A binder for the RRM domain of mouse RNA-binding protein 20 faced a mixed chemical problem: it had to cover hydrophobic side chains exposed on a β-sheet while accommodating the polar and charged groups around them. The structures and binding effects described here came from computation, and are best read as informed guesses rather than measurements.

Target sequence: RVVHICNLPEGSCTENDVINLGLPFGKVTNYILMKSTNQAFLEMAYTEAAQAMVQYYQEKPAIINGEKLLIRMSTR

Starting minibinder, 91 residues: DHPVASRAKMIMDVVLAYPDLDKDEVVEQFDRAMRRGAIEVLRLKRKDPRRARRAIRRVKLYMRQFARRMPDKRLVRKLRRIVNRFVRAAQ

Co-folded model of the target and the binder:
């Protein structure tokens, strides 16, 4: 149910930006934004929502501030 | 679970899964979540003291489980100190 997001733009990404990446796919229940390493973790209410999110952004990469985000299922 | 408990669990689970995360930033995120959570639990206590007590018990449970599973005992001490402060503040 957790999606790992890497390659966030330095200094310009907010918690709302991270939440907004997941909202089209379902309810977001939690998030962590690790600004020091430009990564985030997004918890979806359902595994299906997390899987749909990952699949979508692998086909149509999210671009913020000219950077493609790396979006994948969390290993655990 | 009450949001404070679910957020505490998520932070702990992520740091267990990704041991190379910036531990200082994890501690900051956890501390902020617990401080906000204490205020929320105090407000809940007025309306539903049983649910407030359960939220506190769930956070304590997750801290115990984390302490068993996390090899970095300095991180365990830091998070446990934050949880202890949360419990005192939310009672």
């Amino acid at each position: 149910r957790v999606v790992h997001i890497c390659n966030l733009p330095e200094g310009s990404c907010t918690e709302n930006d991270v939440i907004n990446l997941g909202l089209p796919f379902g309810k977001v229940t939690n998030y962590i934004l690790m600004k020091s390493t430009n990564q985030a973790f997004l918890e979806m209410a359902y595994t299906e929502a997390a899987q749909a999110m990952v699949q979508y952004y692998q086909e149509k990469p999210a671009i913020i501030n000219g950077e493609k985000l790396l979006i994948r299922m969390s290993t655990r | 679970d009450h949001p404070v408990a679910s957020r505490a669990k998520m932070i702990m689970d992520v740091v267990l899964a990704y041991p190379d995360l910036d531990k200082d930033e994890v501690v900051e995120q956890f501390d902020r979540a617990m401080r906000r959570g204490a205020i929320e639990v105090l407000r809940l206590k007025r309306k539903d003291p049983r649910r407030a007590r359960r939220a506190i018990r769930r956070v304590k449970l997750y801290m115990r489980q984390f302490a068993r599973r996390m090899p970095d005992k300095r991180l365990v001490r830091k998070l446990r100190r934050i949880v202890n402060r949360f419990v005192r503040a939310a009672q």

In the starting model, the binder's first helix laid M10, I11 and V14 across the sheet around target I32 and F41. The following loop supplied Y18, L21 and D22, while E25 on the second helix hydrogen-bonded to the target loop at K35 and S36. Each candidate was compared with the working design, the best sequence up to that point.

## Candidate 1

Under the R7Y, A17D and L21I variant, interaction with the target was predicted to be essentially unaffected. Binder D17 formed a salt bridge with target R76, and I21 preserved the packing against target M34 and F41. However, Y7 gave up arginine's hydrogen bond to the backbone of target Y31. Gains and losses may have cancelled, and the edits were not kept.

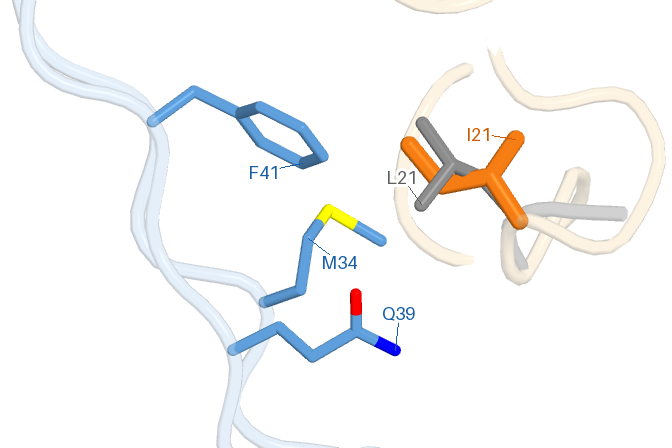
L21I beside target M34 and F41, with the old side chain gray, the new one orange and target residues blue. The close-ups each come from a single predicted structure, whose polar contacts are dashed; a bond that most other predictions lack is treated as absent in the text.

## Candidate 2

The predicted affinity conferred by V14I and Q29N trailed that of the working design. Both positions retained their partners, but binder R7 lost its bond to target Y31, and binder V26 left target M34. Even conservative edits can apparently shift how the helices sit. Neither was retained.

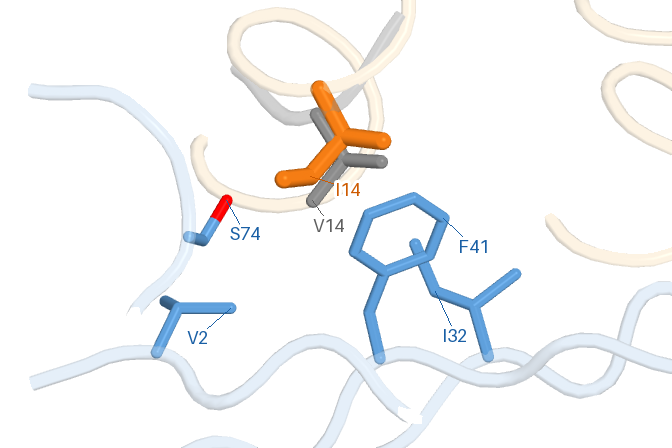
V14I beside target I32 and F41.

## Candidate 3

As a result of I11Y, Y18W and L21A, much of the computed affinity was lost. No reliable bound arrangement emerged, so contacts could not explain this rejection. Larger rings may have crowded target I32 and H4, while alanine offered less cover for target M34 and F41.

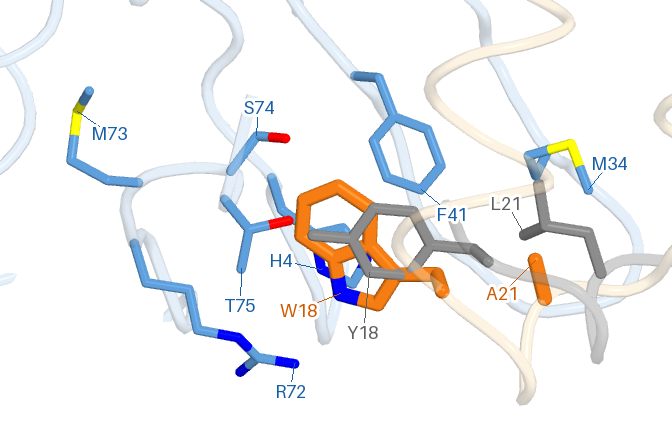
Y18W and L21A near target H4, M34 and F41.

## Candidate 4

With Y18T and D22S, the binder was expected to grip the target worse. T18 still touched target F41 but lost tyrosine's packing against target H4 and its hydrogen bonds to target S74 and T75. S22 no longer bonded to target S36. The shorter side chains probably lacked reach, and both were dropped.

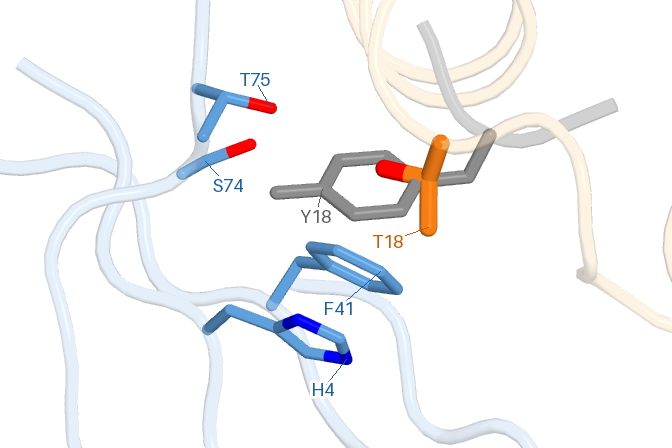
Y18T near target H4, F41, S74 and T75.

## Candidate 5

Under R7M, Y18S and L21K, modelled binding was strongly disfavoured. The binder could not be placed with confidence, and the candidate was discarded. Removing an aromatic ring and introducing a charge beside target F41 plausibly spoiled the hydrophobic patch.

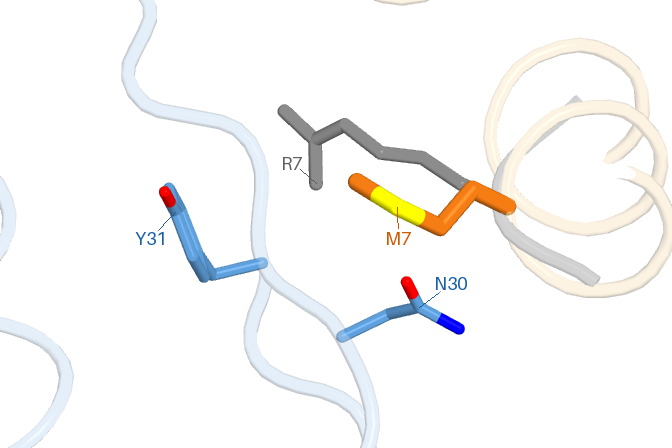
R7M near target N30 and Y31, with the variant laid onto the earlier design's pose.

## Candidate 6

The computed affinity with V14F, A17E and E25V fell far below the working design's. This candidate was set aside without a dependable pose. Phenylalanine may have been too bulky against target I32 and F41, and valine's side chain could not reproduce glutamate's hydrogen bonds to the target loop.

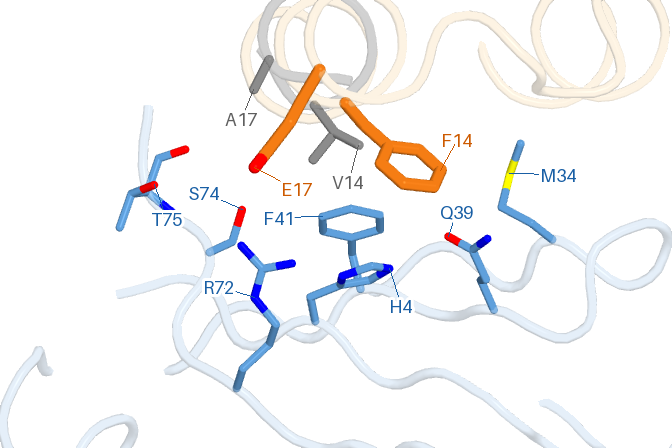
V14F and A17E near target H4, F41 and S74.

## Candidate 7

As a result of Y18Q, L21V and D22E, predicted affinity dropped sharply. Q18 still lay against target H4 and F41 but made no hydrogen bonds to target S74 or T75. V21 lost target M34, and E22 touched target S36 without bonding to it. Proximity alone seemed a poor substitute for the original fit, and the working design stood.

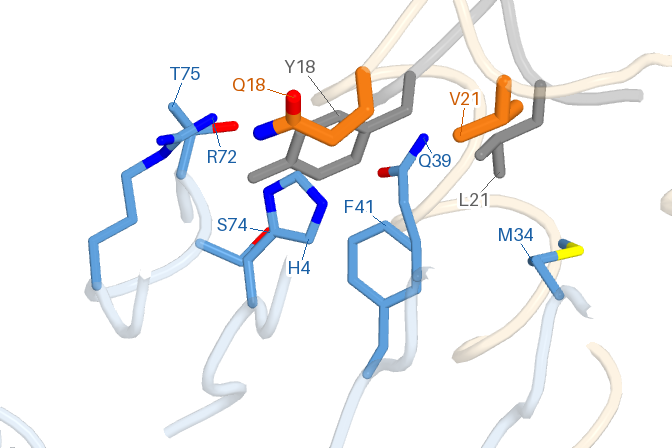
Y18Q and L21V near target H4, M34 and F41.

## Candidate 8

With R7S, L21A and E25W, the binder was predicted to hold the target far more weakly. Its placement was uncertain, and the edits were abandoned. Tryptophan lacks the carboxylate that had engaged target K35 and S36, though shortening binder positions 7 and 21 could also have mattered.

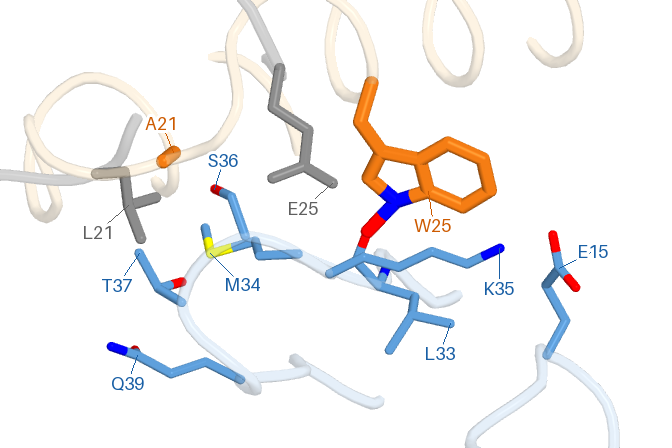
E25W and L21A near target M34, K35 and S36.

## Candidate 9

Under L16G and E25R, the interaction was computed to be heavily disfavoured. No trustworthy complex emerged, and neither edit was kept. Arginine reversed the charge beside target K35, while glycine, at a position without steady target contact, may have loosened the binder's first helix.

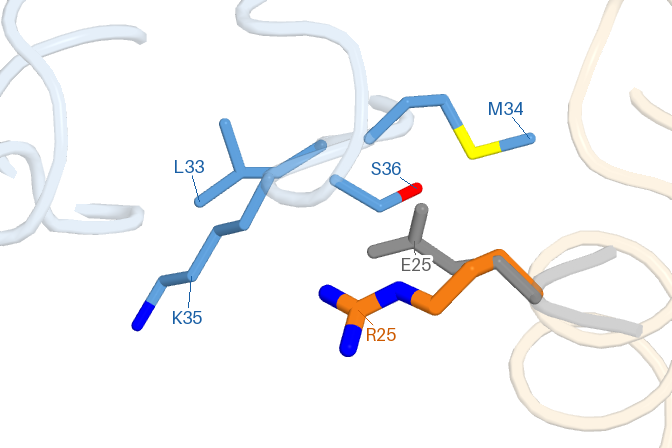
E25R beside target K35 and S36.

## Candidate 10

The predicted affinity conferred by R7Y, V14I and A17D exceeded that of the working design, and all three were carried forward. Y7 rested against target N30, replacing the bond to target Y31. I14 kept target F41 but left I32, and D17 only grazed target T75. Binder S6 gained hydrogen bonds to target N30 and E43, while binder M10 and Y18 each gave up some contact.

Each edit had already appeared in a candidate that brought no gain, so the benefit probably depended on how this combination seated the helix.

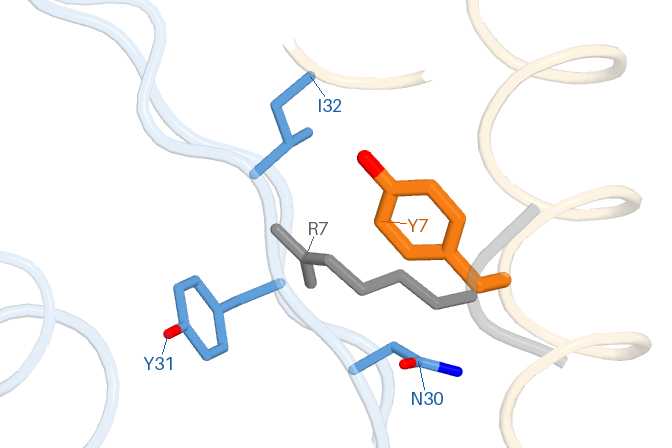
R7Y beside target N30, Y31 and I32.

## Candidate 11

As a result of S6N, M10V and I11F, a great deal of modelled affinity was lost. The edits altered S6's bonding group, shortened the methionine lying against target V2, N30 and Y31, and added bulk at target I32. Without a credible pose the cause stayed unresolved, and all were rejected.

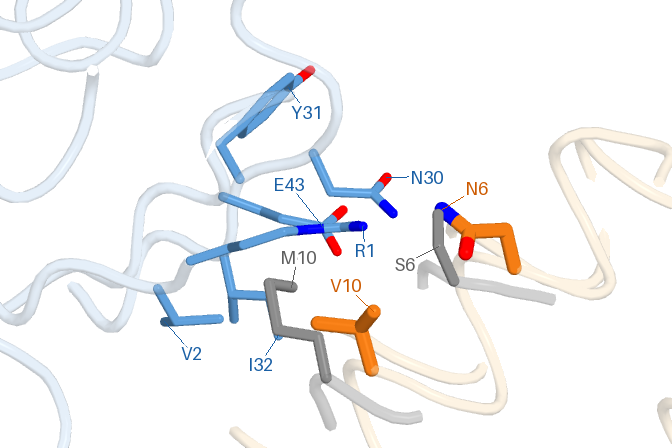
M10V and S6N near target V2, N30 and E43.

## Candidate 12

With S6Y, Y7L and Y18V, the binder's expected grip was far worse. L7 still met target N30, but Y6 lost serine's hydrogen bonds and found no lasting partner. V18 kept target F41 while losing H4 and S74. Weakened anchoring at both ends of the first helix seemed a likely cause, and the candidate was dropped.

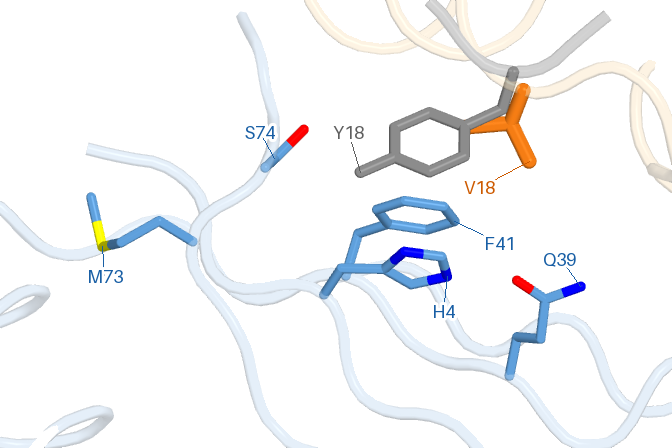
Y18V near target H4, F41 and S74.

## Candidate 13

Under M10Q, D22P and E25V, predicted binding was severely disfavoured. The binder found no convincing position, and the edits were discarded. Removing the carboxylates that bonded to target S36 may have released that loop, although a more polar residue 10 or a rigid proline could have contributed.

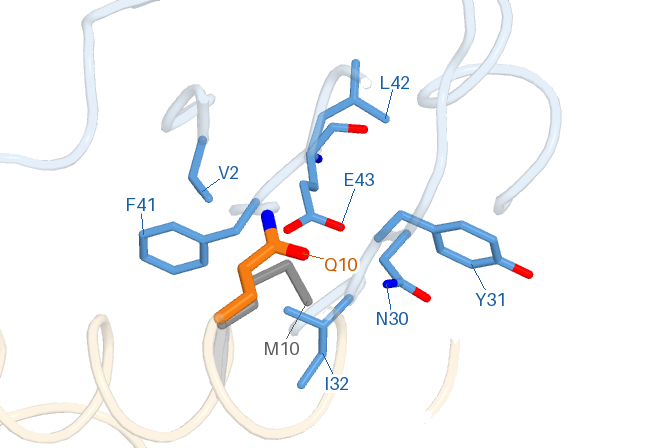
M10Q near target V2, N30 and Y31, with the variant superimposed on the earlier design's pose.

## Candidate 14

The affinity computed for I14Y, D17S and Y18W lagged far behind that of the working design, which stayed in place. The bound geometry was unreliable, but enlarging both side chains next to target F41 may have overfilled the space.

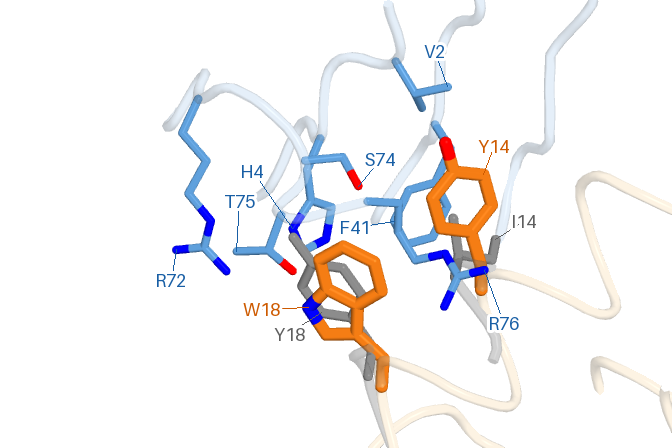
Y18W and I14Y near target H4, F41 and S74.

## Candidate 15

As a result of L21I and Q29E, predicted affinity was gained, and both edits joined the working design. Binder L21 had by then been touching only target F41, whereas I21 also reached M34. E29 stayed against target I32 but lost glutamine's bond to the backbone of target L33. Elsewhere, binder D13 formed a salt bridge with target R76. The added packing and charge pairing may have outweighed that loss, though neither edit was tested alone.

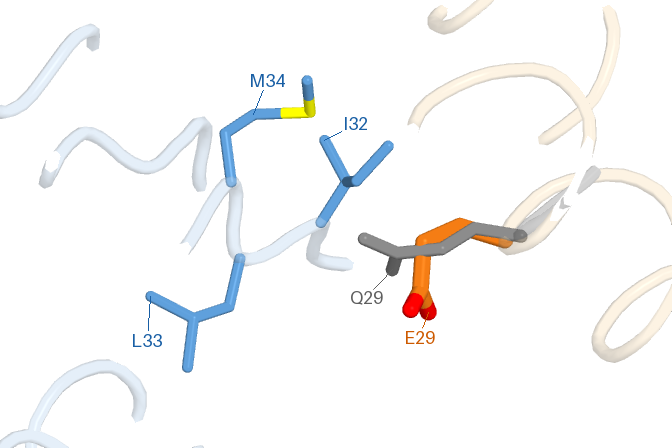
Q29E beside target I32, L33 and M34.

## Candidate 16

With A8V, R32K and A55V, the binder was predicted to grip the target better, and the edits were kept. These positions, on the first, second and third helices respectively, had no steady target contact before or after. Binder S6 exchanged its hydrogen bond to target N30 for one to target R1. The contacts did not explain the gain, which might reflect altered packing within the binder.

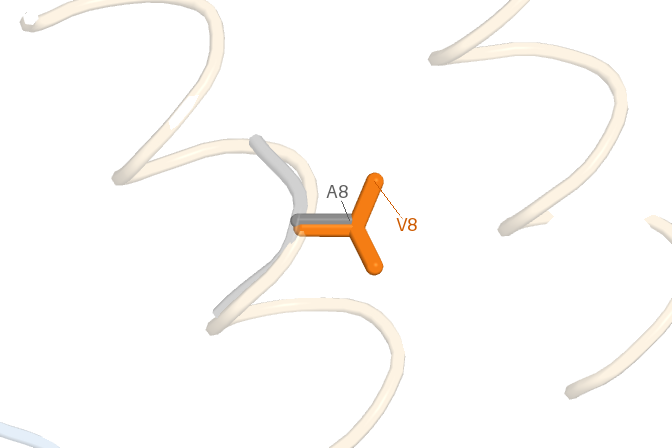
A8V, with no target residue close enough to be drawn.

## The resulting design

Candidate 16 was the best overall, with far better predicted binding than the start and a confidently modelled interface. It carried R7Y, A8V, V14I, A17D, L21I, Q29E, R32K and A55V.

Final sequence: DHPVASYVKMIMDIVLDYPDIDKDEVVEEFDKAMRRGAIEVLRLKRKDPRRARRVIRRVKLYMRQFARRMPDKRLVRKLRRIVNRFVRAAQ

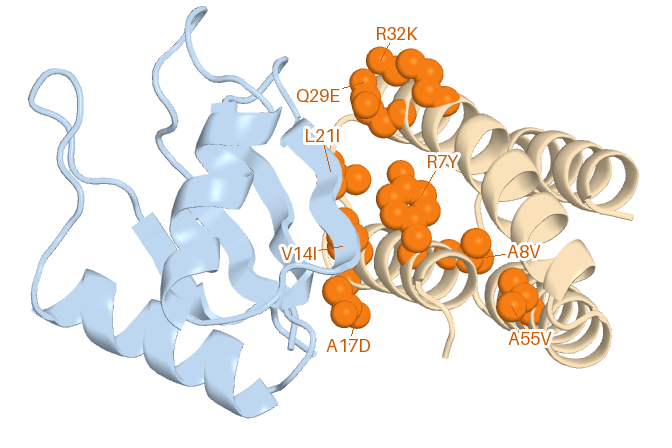
The final complex, with the target pale blue, the binder pale orange and side chains that differ from the start as orange spheres.

Because edits always came in groups, the preferences at single positions remained inferences. Over the sheet, the predictions favoured medium-sized hydrophobic side chains: binder M10 against target V2, N30 and Y31, I11 against target I32, I14 against target F41, and I21 and V26 against target M34.

Around that patch, they favoured well-placed polar groups. Binder Y18 combined ring packing against target H4 and F41 with a hydrogen bond to the target's T75 backbone. The binder's small S6 bonded to target R1 and E43, its acidic D22 and E25 held the target loop around S36, and its D13 and D17 paired with target R76.

Every candidate that replaced binder Y18 or E25 fared worse in the predictions, as did the fewer that replaced S6, M10 or D22. The predictions also argued against aromatic bulk at binder positions 11 and 14, and against a smaller or charged side chain at 21.